# A minibinder against a bacterial DUF2185 protein

A valine on one strand of the target, a bacterial DUF2185 domain-containing protein, offered a binder both a nonpolar side chain to cover and a backbone to pair with.

Target sequence: MKLNDESDNKPVITTRYVLDANSLITYVVYDEDGDWQFFSDEDITESDACVVSVKQILELDDSLNELDLKPGQAAERSDADAPWQTIKQKSSRNNSFAEDDEN

Starting 84-residue binder: MILERVFPDRRSRKGDRLRIRMELDPARRVVRVEVRSSGGRSVRRVLPVQNAANLENPEFVDELFFLASRMIYRWFLAEEARRQ

This is the structural model for those sequences.
Amino acid sequence: MKLNDESDNKPVITTRYVLDANSLITYVVYDEDGDWQFFSDEDITESDACVVSVKQILELDDSLNELDLKPGQAAERSDADAPWQTIKQKSSRNNSFAEDDEN
Amino acid sequence: MILERVFPDRRSRKGDRLRIRMELDPARRVVRVEVRSSGGRSVRRVLPVQNAANLENPEFVDELFFLASRMIYRWFLAEEARRQ
Repeated sequence: MKLNDESDNKPVITTRYVLDANSLITYVVYDEDGDWQFFSDEDITESDACVVSVKQILELDDSLNELDLKPGQAAERSDADAPWQTIKQKSSRNNSFAEDDEN
Repeated sequence: MILERVFPDRRSRKGDRLRIRMELDPARRVVRVEVRSSGGRSVRRVLPVQNAANLENPEFVDELFFLASRMIYRWFLAEEARRQ
């Protein structure tokens, strides 16, 4: 699924760090249920989750237009200049509501 | 505004239902979600929504209910693991 083929009004999950602190999006999940989640490098908890539309998240970062993921895949990059690399979704705790075991 | 929808609990073999109640609060830019299972479990979450205008868009709200209906299983598991 290409992120830019999603409906503009589809709700997706990101974090207050991405929205309020302008943290760089470095990890994106397209889960087995077809839900998108967008993370930066910060450690997060459930209270950090925020809902935005596909339109809003694409407006924050043009590189997200490159994303084409199958259910259960993720993408990551090390910095703003690095290309997105498709990976398998990291096991457990990589949704917007759980702490990441990769501290 | 308060909306409520009932979904089949797709992980229940007993035909349990999920009652999802959403309180849309555009002034505070949040949705307060309460989920009750007919099997007795419940969870509450506050979801910040960046753009309050989306809460007036019925297509967005419909999709938000579907998103919640999928996320609740993670919420139930996380709640139980943290409360022990």

That valine, V51, lay in a nonpolar patch with target P11 and I13, while target D31, D33 and D35 formed an acidic region. All structures and binding changes here were computed, and none was checked by experiment. Each step mutated the current lead, the best binder so far, and only improvements were carried forward.

## Step 1: W to L at position 75

Binder W75, on the second helix, grazed target E46. When leucine was introduced, predicted binding was essentially unchanged. L75 rested against E46 in a shifted pose, while binder L47 left target V51, perhaps an even trade.

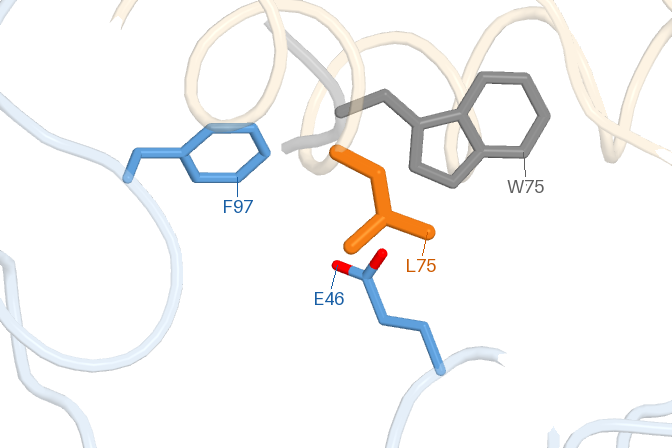
W to L at position 75, with the old side chain gray, the new one orange, and target E46 and F97 blue. In every panel, a dashed line is a polar contact in that particular model; the text counts only contacts that most of the models share.

## Step 2: F to I at position 60, L to R at position 64

Both helix residues covered target P11 and V51, and F60 also reached target S53. Modelled binding after these mutations was far worse than the current lead's. No reliable pose emerged. Losing the ring, putting charge on a nonpolar patch, or both could have been responsible.

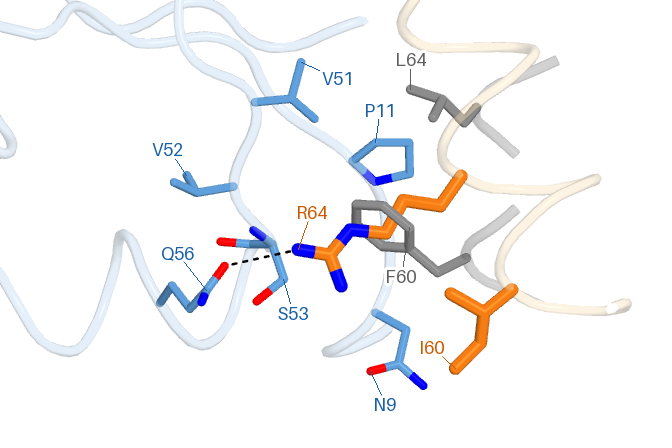
F to I at position 60 and L to R at position 64, with target P11 and V51.

## Step 3: N to H at position 54

Binder N54, on the first helix, brushed target S53 and Q56. The predicted affinity with histidine roughly equalled the current lead's. H54 leaned on S53 and binder R74 reached target F97, without evident benefit.

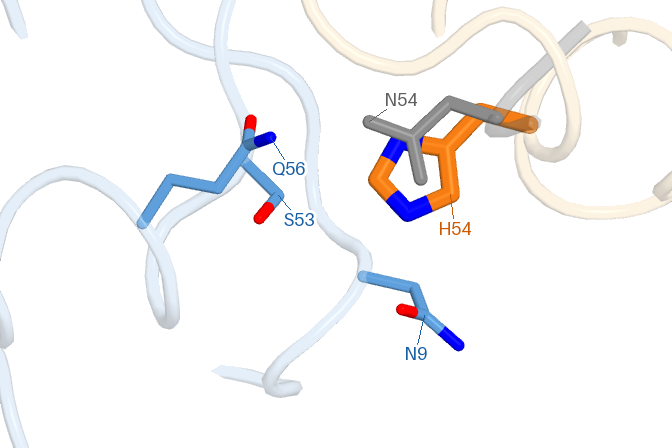
N to H at position 54, with target S53 and Q56.

## Step 4: R to N at position 70

Binder R70, on the second helix, touched target D33 and formed a salt bridge with D35. Carrying asparagine, the binder was about unchanged in computed binding. The pose shifted and N70 kept only the D33 contact, suggesting that the bridge was dispensable here.

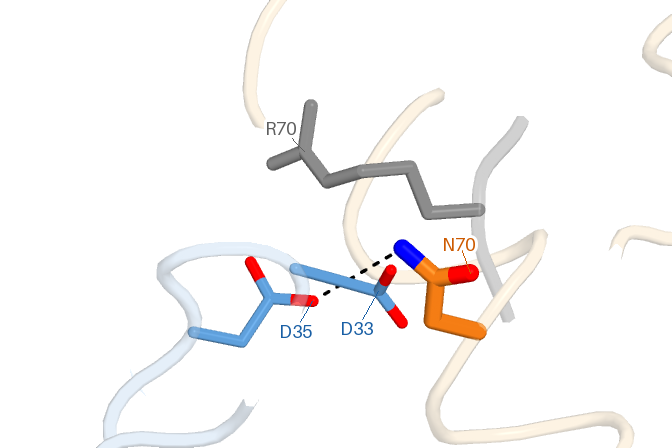
R to N at position 70, with target D33 and D35.

## Step 5: E to D at position 63

Binder E63 lay against target P11. Judged against the current lead, aspartate conferred no clear change in predicted binding. The shorter acid still reached P11, which apparently sufficed.

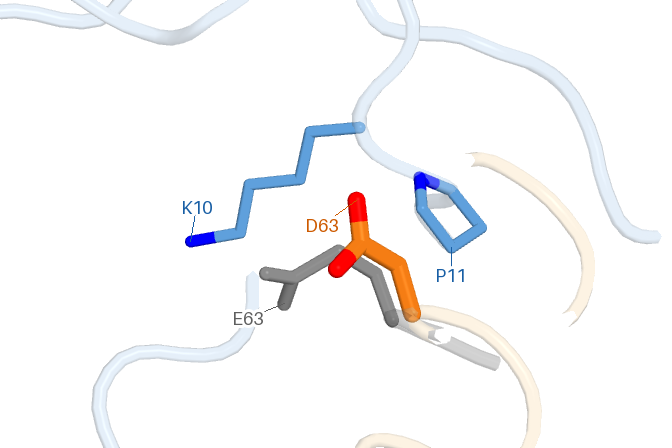
E to D at position 63, with target K10 and P11.

## Step 6: F to L at position 60, E to Y at position 63

Both residues touched target P11, with F60 also covering target V51 and S53. Given these mutations, the binder was expected to bind far worse. It could not be placed with confidence. Leucine may have underfilled the ring's space, or tyrosine may have crowded P11.

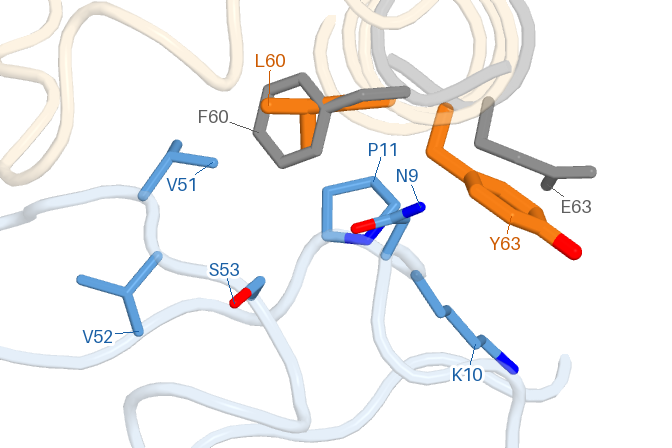
F to L at position 60 and E to Y at position 63, with target P11 and V51.

## Step 7: F to Y at position 60, R to P at position 74

Binder F60 sat on the nonpolar patch, and R74, farther along the helix, paired with target D31. When both mutations were introduced, predicted binding weakened. The pose was uncertain. Proline removed a charge and probably strained the helix, although tyrosine's hydroxyl could also have hurt.

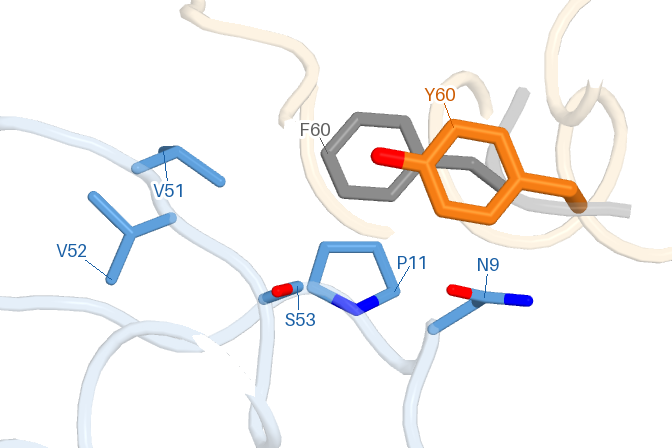
F to Y at position 60, with target P11, V51 and S53.

## Step 8: Q to E at position 50

Binder Q50, in a loop, touched target L19 and V52 and made a backbone hydrogen bond with V51. Modelled binding after the mutation was on par with the current lead's. E50 preserved these contacts, and its like charge near target D20 seemed to cost little.

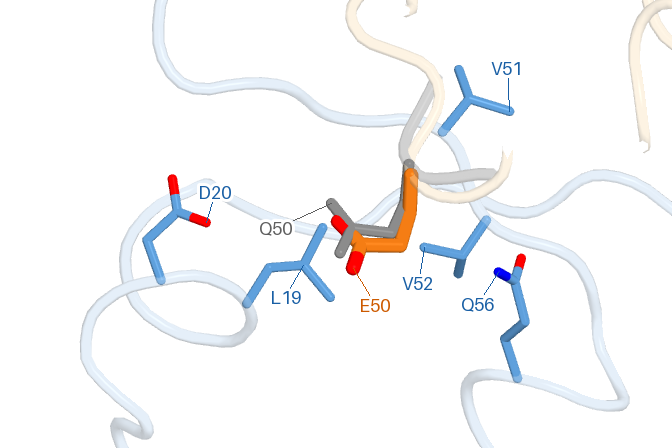
Q to E at position 50, with target L19, D20 and V52.

## Step 9: Q to P at position 50

Binder Q50 still contacted target L19, V52 and the V51 backbone. The predicted affinity conferred by proline far exceeded the current lead's, and this variant took over.

P50, lacking an amide hydrogen, lost the backbone bond and settled against target L19 and C50. In the shifted pose, binder E59 hydrogen-bonded to target S7 and touched N9, while binder F76 met target I13. The rigid, nonpolar ring plausibly shaped the loop for a better overall fit.

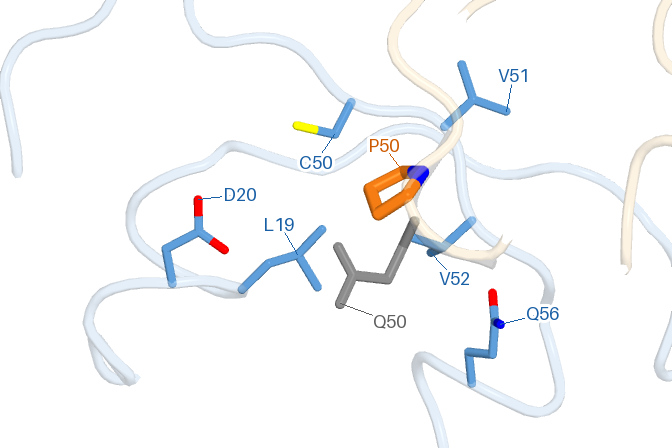
Q to P at position 50, with target L19, C50 and V51.

## Step 10: L to Y at position 77

In the new lead, binder L77 lay against target Q37 and hydrogen-bonded to it through its own backbone. Carrying tyrosine, the binder was impaired in predicted binding. The pose moved, Y77 found no lasting partner, and binder R82 lost its bond to the target E42 backbone. The larger ring may not have fitted beside Q37.

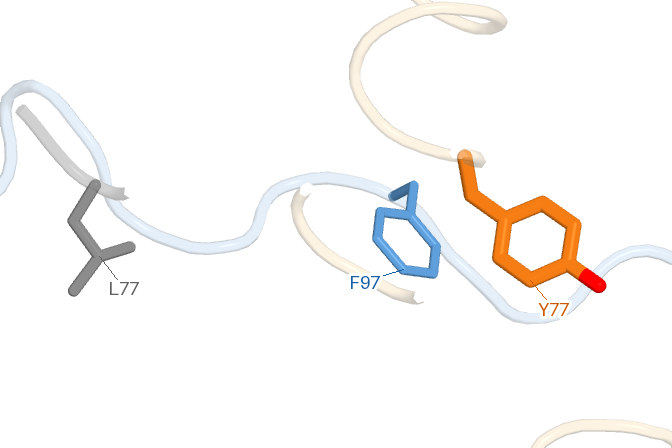
L to Y at position 77, with target F97 and the old binder overlaid on the new pose.

## Step 11: R to L at position 74

Binder R74 now formed salt bridges with target D31 and D33. Judged against the current lead, leucine conferred diminished computed binding. L74 only skimmed target S96, and the shifted pose separated binder F76 from target I13 and binder R82 from target E42. A nonpolar side chain probably suited this acidic region poorly.

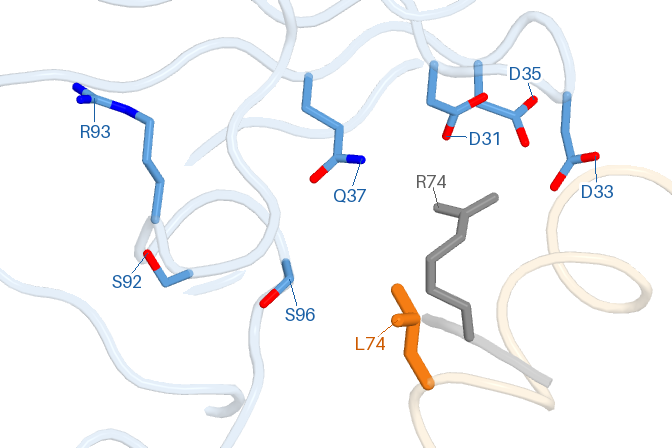
R to L at position 74, with target D31, D33 and S96.

## Step 12: N to H at position 54

Binder N54 now hydrogen-bonded to target Q56. Given histidine, the binder was expected to bind worse. H54 bonded to target S53 instead, the pose moved, and binder E59 and F76 lost target S7 and I13, respectively. A mutation that was neutral in step 3 had become costly, possibly because asparagine had since acquired a role.

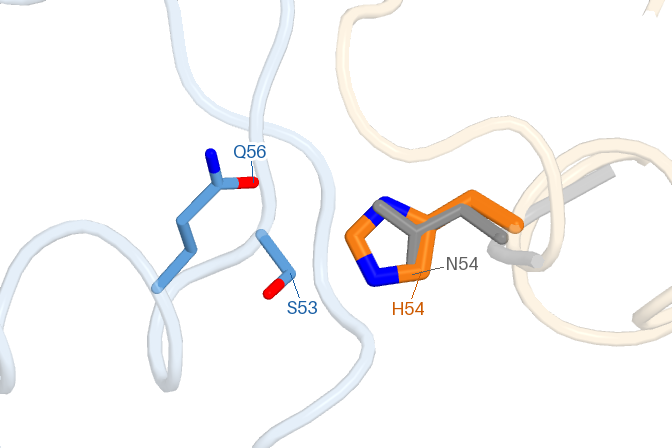
N to H at position 54, with target S53 and Q56.

## Step 13: V to Q at position 30, M to L at position 71

Neither binder V30, on the third strand, nor M71, on the second helix, consistently touched the target in this lead. When both mutations were introduced, predicted binding improved, and the pair was kept.

Q30 made no lasting contact, but L71 fitted against target D35 and Q37. As the pose shifted, binder F60 gained target V51 and V52, and binder L67 gained target P11. Binder R45, F76 and R82 lost their respective contacts with target E46, I13 and E42. Branched leucine may have seated the helix better, although neither mutation was tested alone.

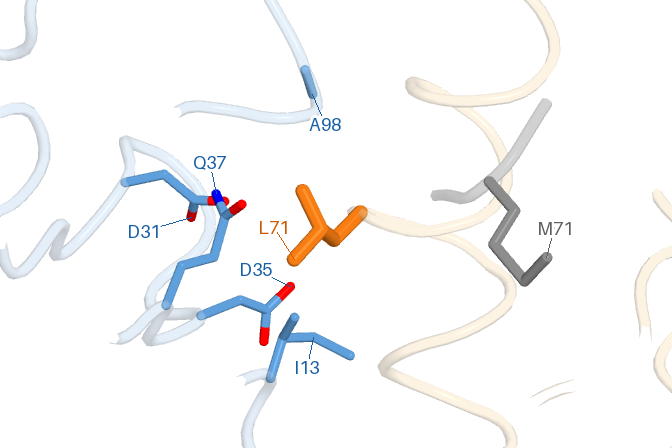
M to L at position 71, with target D35 and Q37 and the old binder overlaid on the new pose.

## Step 14: I to T at position 2

Binder I2, on the first strand, had no stable target contact. Modelled binding after the mutation was worse than the current lead's. T2 had none either, yet binder R74 and W75 both lost target A98. Direct contacts did not explain this; an effect through the binder's fold was possible.

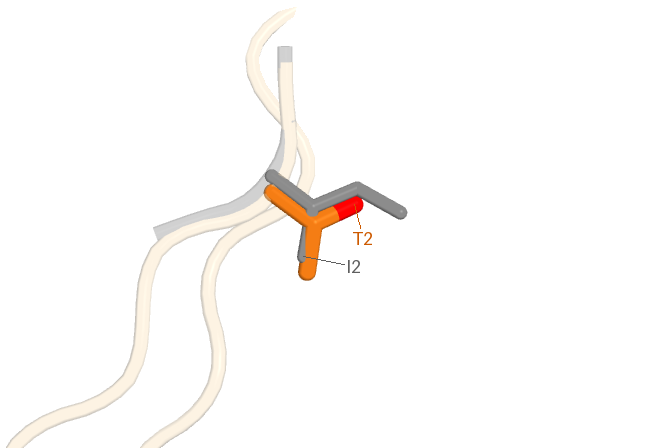
I to T at position 2, with no target residue close enough to show.

## Step 15: V to L at position 35

Binder V35, on the third strand, did not engage the target. The predicted affinity with leucine about matched the current lead's. L35 stayed unengaged. Binder R45 and L64 gained target E46 and V51, respectively, perhaps offsetting the loss of hydrogen bonds to target N9 and of binder F60's contact with V51.

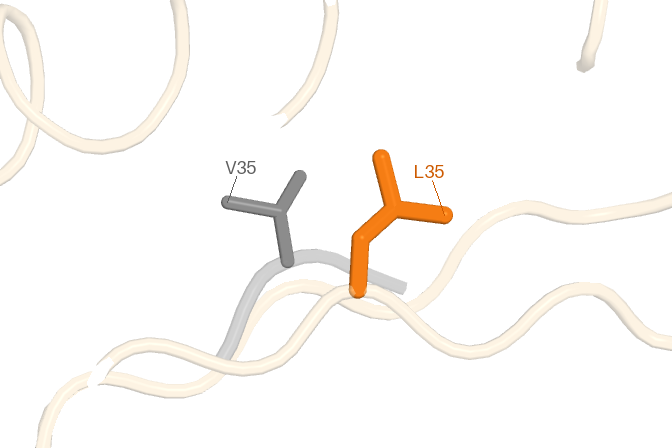
V to L at position 35, with no target residue close enough to show.

## Step 16: R to N at position 11, E to T at position 34

Neither binder R11, in a loop, nor E34, on the third strand, held a target contact. Carrying both mutations, the binder was essentially unchanged in computed binding. The replacements held none either. Gains at target E46, V51 and F97 apparently balanced losses at target L19 and N9.

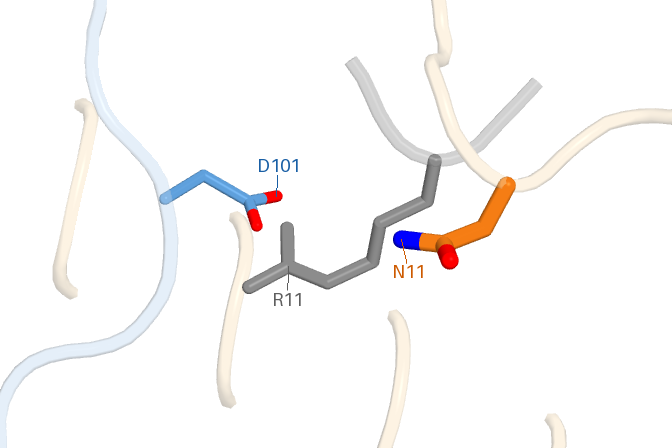
R to N at position 11, with target D101 and the old binder overlaid on the new pose.

## Step 17: F to D at position 60, L to A at position 71

Binder F60 covered target P11, V51, V52 and S53, while binder L71 met target D35 and Q37. Judged against the current lead, the pair conferred greatly diminished predicted binding. No dependable pose remained. Both side chains shrank, and aspartate probably suited the nonpolar patch badly, but their effects could not be separated.

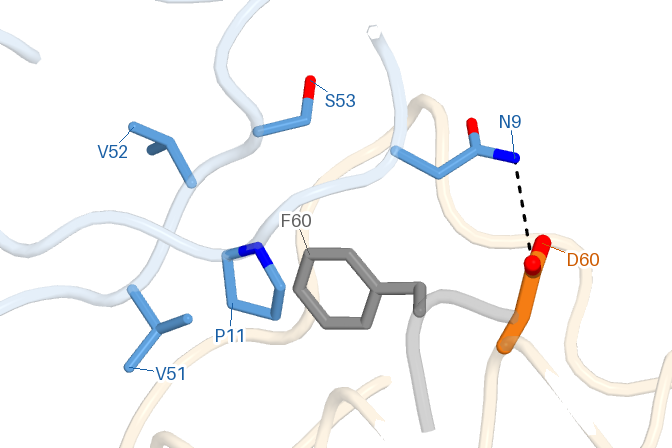
F to D at position 60, with target P11, V51, V52 and S53.

## Step 18: R to E at position 11, F to E at position 60

Binder R11 had no regular target partner, whereas F60 covered the patch around target V51. Given two glutamates, the binder was expected to bind far worse. E60 left the patch and bonded to target N9. The shifted pose added contacts with target V12, V51 and Q56, but broke hydrogen bonds from binder N54, N57 and E59. Losing the ring was the likelier cause, though it was not isolated.

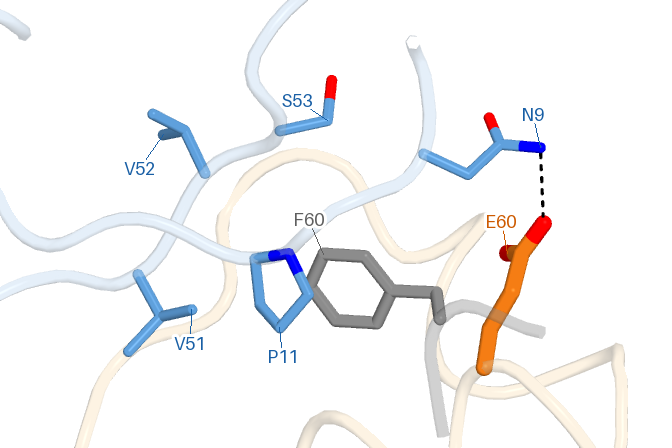
F to E at position 60, with target N9, P11 and V51.

## The resulting design

The best design came from step 13 and was predicted to bind far better than the start. It carried V to Q at position 30, Q to P at position 50 and M to L at position 71.

Final sequence: MILERVFPDRRSRKGDRLRIRMELDPARRQVRVEVRSSGGRSVRRVLPVPNAANLENPEFVDELFFLASRLIYRWFLAEEARRQ

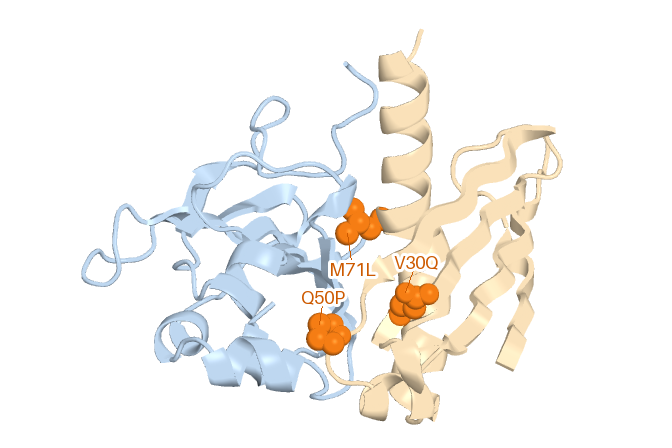
The final complex, with the target pale blue, the binder pale orange and the mutated side chains as orange spheres.

The predictions favored nonpolar cover for target P11, I13 and V51, supplied by binder L47, F60, L64, L67 and W75. Binder P48 paired with the target V51 backbone, and proline at position 50, against target L19 and C50, gave the largest gain. Around this core, they favored asparagine at 54 for target Q56, positively charged arginine at 74 for target D31 and D33, and possibly leucine at 71 for target D35 and Q37.

Mutations to avoid included leucine at 74, tyrosine at 77, threonine at 2 and, once P50 was present, histidine at 54. Every variant lacking binder F60 also fared worse. Each carried a second mutation, but together the predictions favored keeping phenylalanine over the target's nonpolar patch.